Researcher: The target is a hemerythrin domain-containing protein from Planctomycetota, possibly just one domain of it: MASMNRSDPIILGHLLAEHRELFMRMQAVRTVLADLQPPTAQRFADLRAGLDELREHLRAHFEQEEQGGFMEESIARMPRLAPAVSAVMRQHPTLLAELDALIERLSGGDISGEAWARAGRDFEHFSATMTAHERSENAVVQEGYNEDLGLLD

The starting binder is a nanobody: QLQLQESGPGLVKPSETLSLTCTVSGGSILGDNDLWGWIRQPPGKGLEWIGDIAYFGMMLYNPSLENRVTISVDTSKNQFSLKLSSVTAADTAVYYCARKRLDSGGRLQRGVRGQGTLVTVSS

Folding the sequences together gives this model.
């Protein structure tokens, strides 16, 4: 079993890359939603495509976490992290379900301004929930990060 | 080329919030592999890590300070900031802002640090 140390730079790099990828996909969706033009069928199609890409990214990301990646190694290294890791993993189905419900609501063919506004509100709620989830994930690495201060200068 | 400059009040009263800004010049705060952070050095003591933020919102905080620390980014001004609430005399220190950069293998490279600013917590 690989031991995870507090300042393991491979784990920090993995977290940074995954958070950046999530940010990019969230921003792509926000860009589609932020256009002030009246929504069209094409804009709904673009929104749906961005949400589908985000959904697939999240599914793969959560699957990696759940299949014994660095989260399972974190518990082996620091058993006191087990409640935090369990709480993070329990959030995954809820987050995917929220995103799936949003995508499903776009499948009905409604291209009204009201449907667009609702999608925007739903996405911002999802975004806030994802942010809270990401902060919970960061607890896994926080204690070990202190030792990286010596790399300054 | 890259320069980091701390700014903010040098004197803060106990129980108030310490607020500092780091202005980044000669480079962009939008680096994908960059962490932007704060460290401090109390008089006669070693450096203490406060926390880091990536421009896209990933945050790491020193657990001993976590409840009092907020770090934020203003990408339009190429700046990031520190707020440390409920300060006491123990928070008197030289505060530095810093950039840490990850290489392609995920390892931290040698960081870049500002010149530091003394913040005194006093009545």
């Amino acid at each position: 079993m690989a031991s995870m140390n507090r300042s393991d730079p491979i784990i920090l790099g993995h977290l940074l890359a995954e958070h950046r990828e999530l940010f990019m996909r969230m921003q792509a969706v926000r860009t589609v939603l932020a256009d002030l033009q009246p929504p069209t069928a094409q804009r709904f199609a673009d929104l749906r495509a961005g949400l589908d890409e985000l959904r697939e990214h999240l599914r793969a990301h959560f699957e990696q976490e759940e299949q014994g990646g660095f989260m399972e190694e974190s518990i082996a290294r620091m058993p006191r992290l087990a409640p935090a890791v369990s709480a993070v993993m329990r959030q995954h189905p809820t987050l995917l379900a929220e995103l799936d419900a949003l995508i499903e609501r776009l499948s009905g063919g409604d291209i009204s301004g009201e449907a667009w506004a609702r999608a925007g509100r739903d996405f911002e709620h999802f975004s806030a929930t994802m942010t809270a989830h990401e902060r919970s994930e960061n607890a896994v690495v926080q204690e070990g990060y202190n030792e990286d201060l010596g790399l300054l200068d | 080329q890259l320069q980091l400059q701390e700014s903010g009040p040098g004197l803060v009263k106990p129980s108030e919030t310490l607020s500092l800004t780091c202005t980044v010049s000669g480079g962009s705060i939008l680096g994908d592999n960059d962490l932007w952070g704060w460290i401090r050095q109390p008089p006669g003591k070693g450096l203490e890590w406060i926390g880091d933020i990536a421009y896209f919102g990933m945050m790491l905080y020193n657990p001993s300070l976590e409840n009092r620390v907020t770090i934020s980014v203003d990408t339009s001004k190429n700046q990031f900031s520190l707020k440390l609430s409920s300060v006491t005399a123990a928070d008197t220190a030289v505060y530095y802002c810093a950039r840490k950069r990850l290489d392609s293998g995920g390892r931290l490279q040698r960081g870049v640090r500002g010149q530091g600013t003394l913040v005194t917590v006093s009545s």

Where do they meet?

Modeller: With each chain numbered sequentially, rather than by an antibody scheme, the site spans the target's helical stretches around L12 to F23 and N138 to G150, plus its tail, L151 to D153. The binder's CDR2 lies across both stretches, CDR1 reaches target R20, and CDR3 and the framework meet the tail. Every structure and binding verdict here comes from computation, not from measurement.

Researcher: What does L60A do in the binder's CDR2?

Modeller: It reduces predicted binding. The leucine rests against target N138, and with alanine the binder cannot be placed reliably. A lone methyl group is probably too small to fill that space. The starting design remains the incumbent, the best so far and the base for further edits.

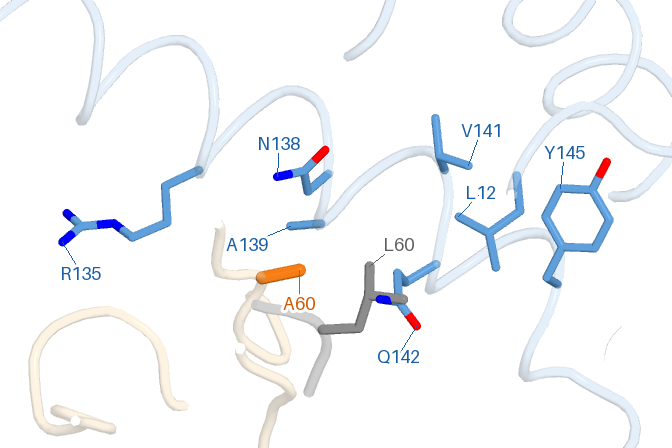
L60A near target N138, Q142 and Y145, with the old side chain gray, the new one orange and target residues blue. In every panel, a dashed line is a polar contact in that particular model; the text follows the consensus of the predictions, so the two can differ.

Researcher: And Q109R, in CDR3?

Modeller: Predicted binding is essentially unchanged, so the edit is not kept. The glutamine only grazes target L151, and the arginine finds no lasting partner. Binder L60 picks up target L149, to no clear benefit.

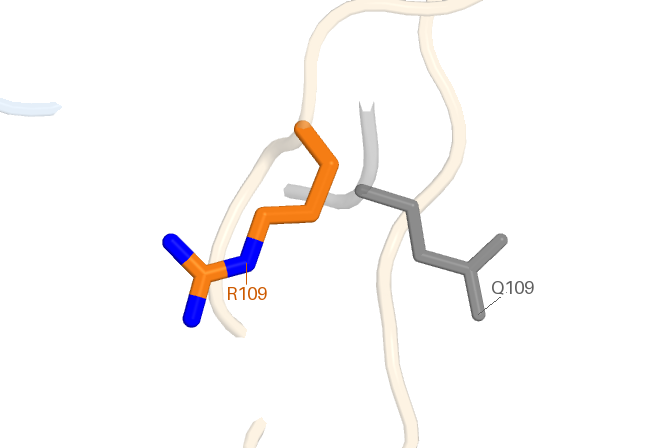
Q109R, with the old binder laid onto the new pose and no target residue near enough to draw.

Researcher: What about F56I+G111L, in CDR2 and CDR3?

Modeller: That variant is a far poorer predicted binder, with no dependable pose. In the incumbent, F56 lies against target L16, H19, R20 and F23, while G111 forms backbone hydrogen bonds with target L151 and D153. Losing the broad ring or crowding that backbone pairing could each be responsible.

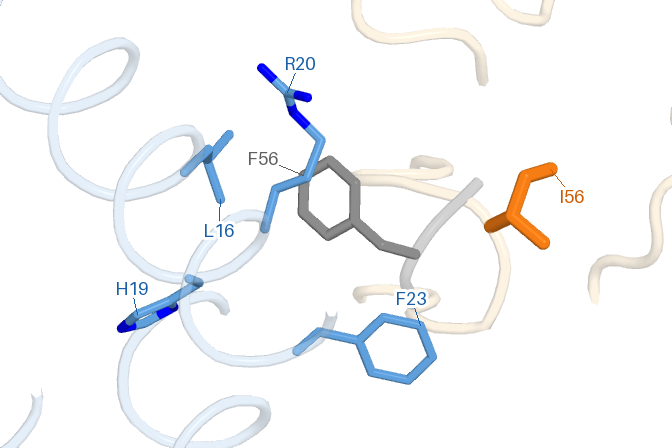
F56I beside target L16, H19, R20 and F23.

Researcher: How does N33D+Y55L fare?

Modeller: It is expected to reduce affinity sharply. N33 in CDR1 just brushes target L16, and Y55 in CDR2 has no consistent contact, yet the variant has no convincing placement. Those sparse contacts don't explain the loss.

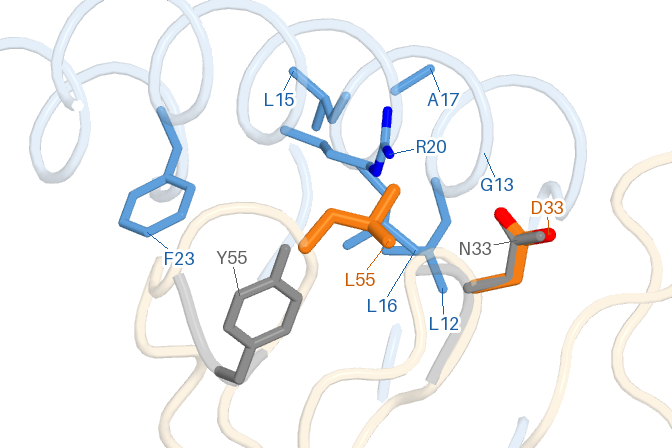
N33D+Y55L laid onto the incumbent's pose, near target L16, R20 and F23.

Researcher: And F56R by itself?

Modeller: Predicted binding is greatly reduced, and the pose becomes uncertain. The edit removes the ring that covers target L16, H19, R20 and F23, and would put a positive charge beside that arginine. Lost nonpolar packing and charge repulsion are both plausible causes.

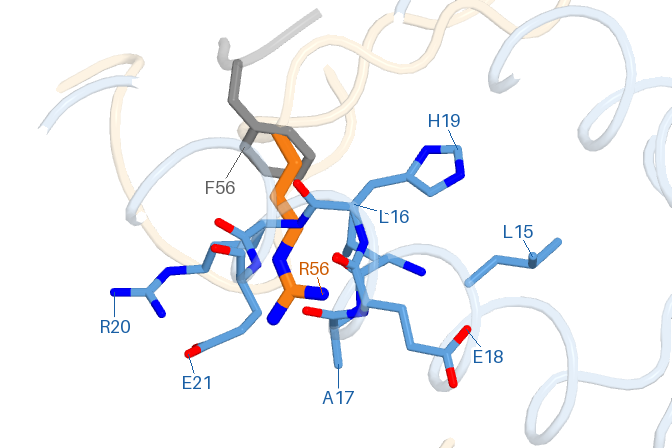
F56R laid onto the incumbent's pose, near target L16, H19 and R20.

Researcher: What comes of L35V+L108K?

Modeller: A much poorer predicted binder, again without a trustworthy pose. L35 in CDR1 lightly touches target L12 and L16, and L108 in CDR3 leans on target D148. Lysine might seem a good partner for aspartate, but the pair also trims nonpolar surface, and the two effects can't be separated.

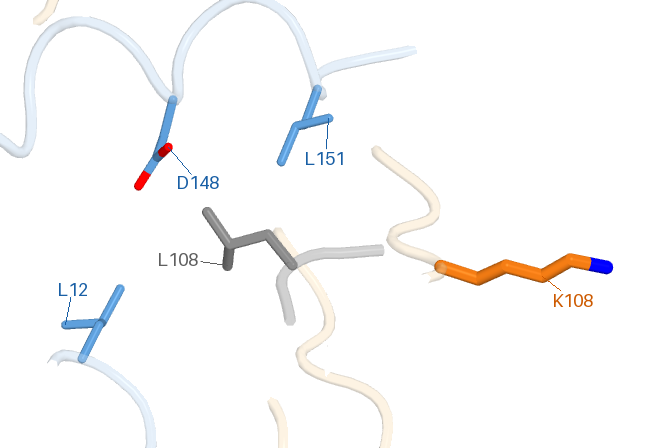
L108K laid onto the incumbent's pose, with target L12, D148 and L151.

Researcher: What does M58F do in CDR2?

Modeller: It improves predicted binding and gives a new incumbent. Methionine contacts target L15, L16 and H19; phenylalanine keeps those and adds L12 and N138, so its rigid ring seems to bridge the two helical stretches. Elsewhere, binder Y61 gains a backbone hydrogen bond to target Q142, binder A98 meets target L152, and binder R110 forms a salt bridge with target D153.

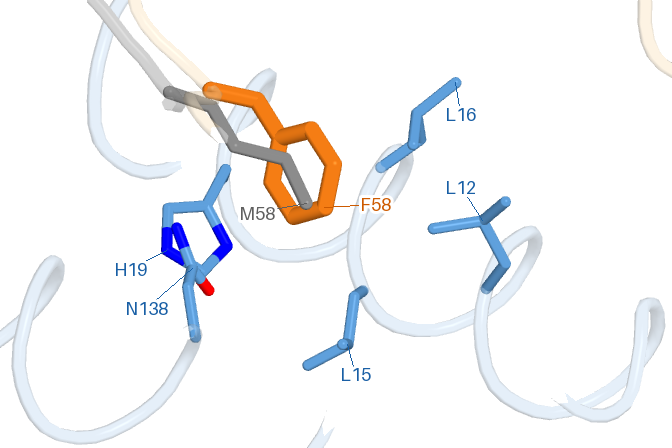
M58F among target L12, L15, L16, H19 and N138.

Researcher: With that in place, what about L60F?

Modeller: Predicted binding stays about level, so leucine stays too. It now touches target N138 and Y145, whereas phenylalanine touches L12, Q142 and L149. Binder L108 gains target L12, but binder W49 and D52 lose target Y145, and binder G111 loses its bond to target L151. The larger ring appears merely to trade contacts.

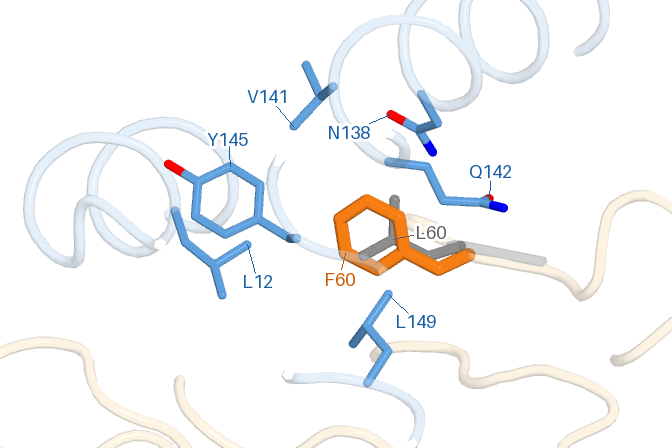
L60F with target L12, N138, Q142, Y145 and L149.

Researcher: And F58L+L60I?

Modeller: Predicted binding falls steeply. Leucine at binder position 58 retains target L16 and H19 but gives up L12, L15 and N138. Isoleucine at 60 retains target N138 but not Y145. Both remain hydrophobic, which suggests that reach and shape matter, though neither edit can be blamed alone.

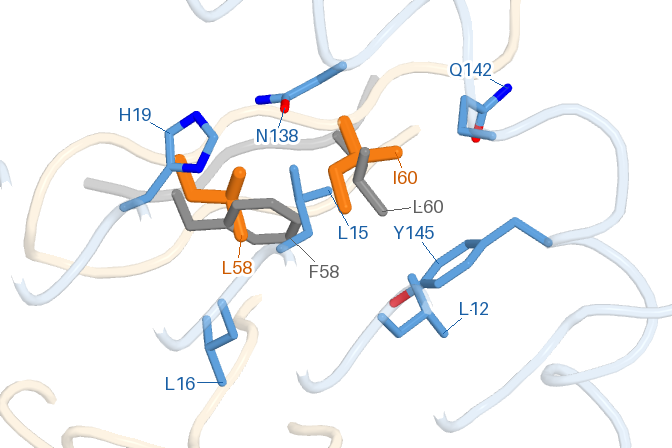
F58L+L60I near target L12, L15, L16, H19, N138 and Y145.

Researcher: How about L35V+G111A?

Modeller: This is a poorer predicted binder. The valine barely reaches target L16, and the alanine loses glycine's backbone bonds to target L151 and D153, perhaps because even a methyl disturbs that close approach. Binder D32 also loses its salt bridge to target R20. New contacts with target L149 and G150 don't compensate.

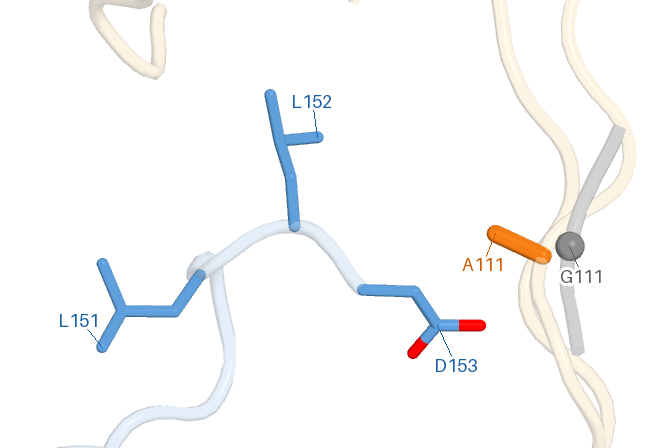
G111A beside target L151, L152 and D153.

Researcher: What happens with D52Q+F58T, both in CDR2?

Modeller: The pair is expected to reduce affinity a great deal. Binder D52 hydrogen-bonds to target Y145, while glutamine holds no stable contact. Threonine at 58 touches target L16 and hydrogen-bonds to H19, but misses L12, L15 and N138. A new polar bond may be poor payment for the ring's packing, although D52Q could contribute.

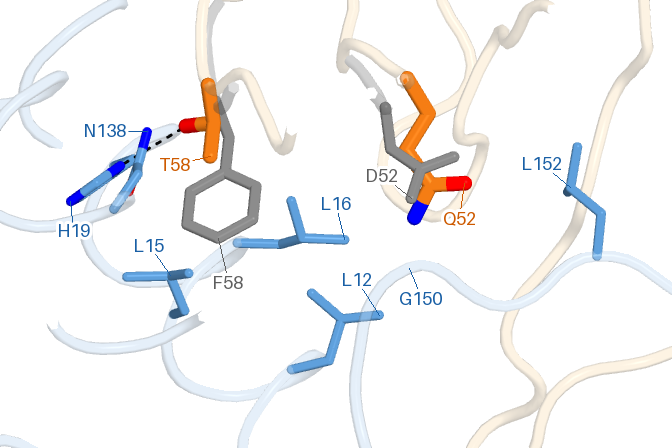
D52Q+F58T with target L12, L15, L16, H19, N138 and L152.

Researcher: And R99I, in CDR3?

Modeller: It makes no real difference to predicted binding and is set aside. The arginine skims target L152, and the isoleucine has no regular contact. The pose shifts, bringing binder L108 onto target L12 while shedding some contacts with target Y145 and L152.

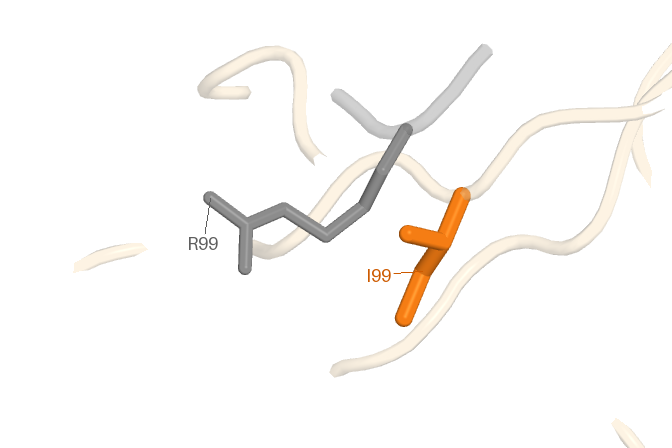
R99I, with no target residue close enough to show.

Researcher: What does Y61H do in CDR2?

Modeller: Predicted binding is improved, and Y61H joins M58F in the incumbent. Both tyrosine and histidine make the backbone hydrogen bond to target Q142, but the smaller ring drops the packing against target R135. With nothing visibly gained, the contacts leave this result unexplained.

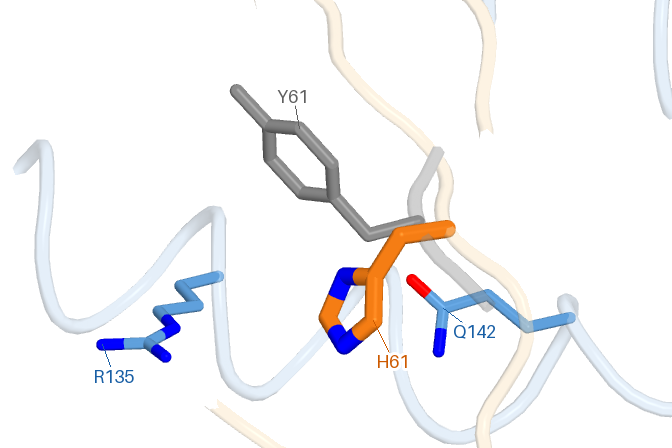
Y61H beside target R135 and Q142.

Researcher: How does K100Y fare in CDR3?

Modeller: It gives a far poorer predicted binder. Tyrosine sits against target L152 as lysine does, but the pose moves: binder I39 loses target L152, and binder W49 and D52 lose target Y145. The stiff ring may fit badly beside the tail. R99I loses the same contacts at no evident cost, so they are not a sufficient explanation.

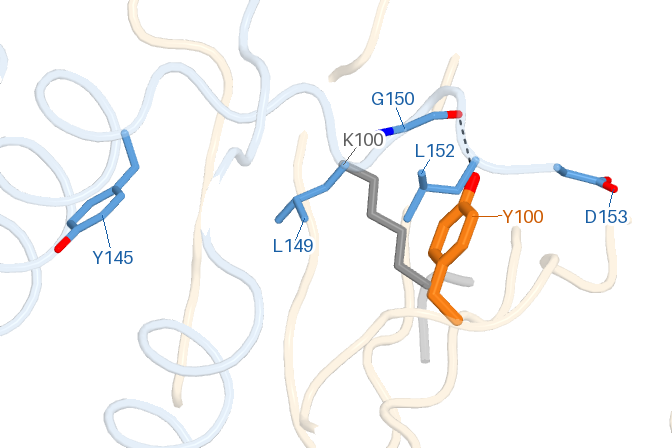
K100Y near target Y145, L149, G150, L152 and D153.

Researcher: And L60P?

Modeller: A large drop in affinity is expected. The incumbent's leucine lies against target N138, Q142 and Y145, and with proline no reliable complex emerges. Proline has less reach and no backbone NH, so it may both leave a gap and distort the binder's strand.

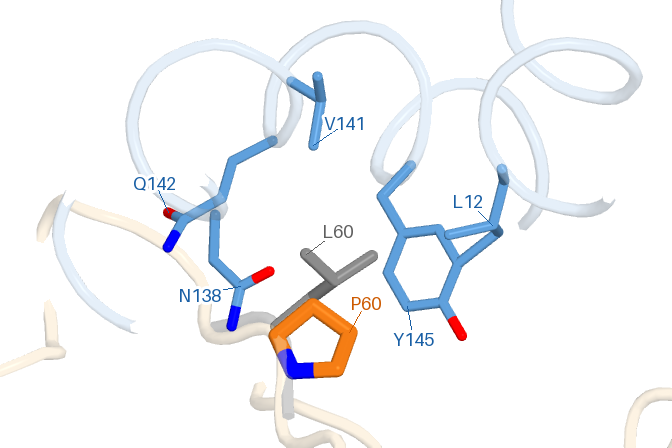
L60P with target L12, N138, V141, Q142 and Y145.

Researcher: What about G106A+R110S, both in CDR3?

Modeller: Predicted binding is reduced. Binder position 106 stays marginal, near target P9 and now I10. Binder R110 contacts target L151 and forms a salt bridge with target D153; serine does neither. The lost charge pair is a likely contributor, but it isn't isolated, and the pose also shifts.

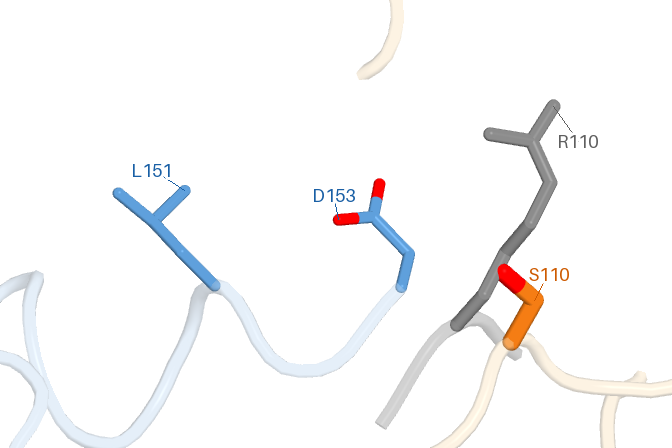
R110S beside target L151 and D153.

Researcher: And K100R+G105S, in the same loop?

Modeller: That is a better predicted binder, and both edits are kept. Where lysine rests on target L152, arginine hydrogen-bonds to the backbone of target L149 and L151; its guanidinium group is well suited to exposed carbonyls. Serine, like glycine, only grazes target P9 and I10. As the pose adjusts, binder L35 settles on target L16 and binder W49 on target G150 and L152, while contacts with target Y145 are lost. Arginine looks the likelier cause, but no variant separates the two.

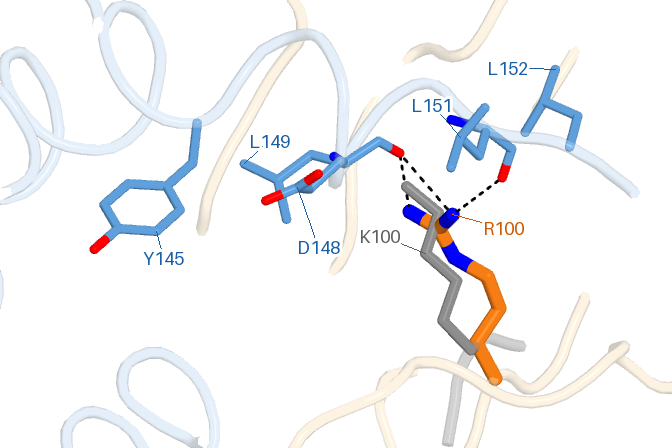
K100R near target Y145, D148, L149, L151 and L152.

Researcher: Which design is best overall?

Modeller: The one carrying M58F+Y61H+K100R+G105S. It is a far better predicted binder than the start, though its modelled interface is only moderately confident. Its sequence is: QLQLQESGPGLVKPSETLSLTCTVSGGSILGDNDLWGWIRQPPGKGLEWIGDIAYFGFMLHNPSLENRVTISVDTSKNQFSLKLSSVTAADTAVYYCARRRLDSSGRLQRGVRGQGTLVTVSS

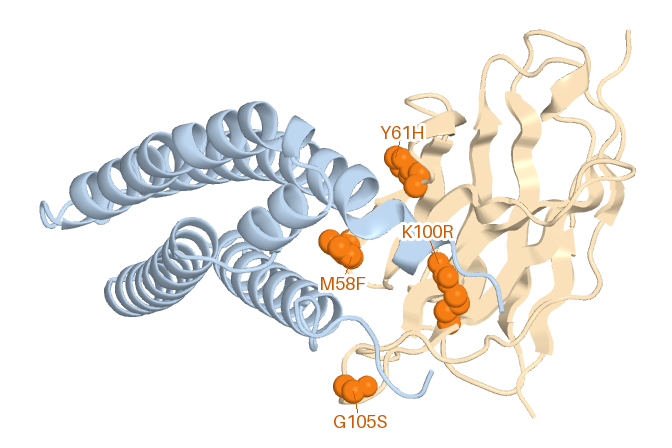
The whole final complex, with the target pale blue, the binder pale orange and side chains that differ from the start as orange spheres.

Researcher: So what does this target want from a binder?

Modeller: Against the helices, the predictions favor aromatic rings in CDR2: binder F56 over target L16, H19, R20 and F23, and binder F58 reaching from target L15, L16 and H19 to N138. Binder position 60 suits a sizeable hydrophobe, leucine or phenylalanine, and 61 favors histidine over tyrosine. Backbone bonds from binder M59 and H61 engage target N138 and Q142, and binder D32 pairs with target R20.

At the tail, they favor nonpolar framework residues, I39 and W49, against target L152. They also favor binder arginines at 100, for the target's backbone, and at 110, near target D153, though both rest on paired edits. Contact with target Y145 appears dispensable.

In the binder, the predictions argue against arginine at 56, alanine or proline at 60, and tyrosine at 100. Less directly, the paired edits warn against replacing the rings at 56 and 58 with smaller side chains, shortening L35, or adding a side chain to G111.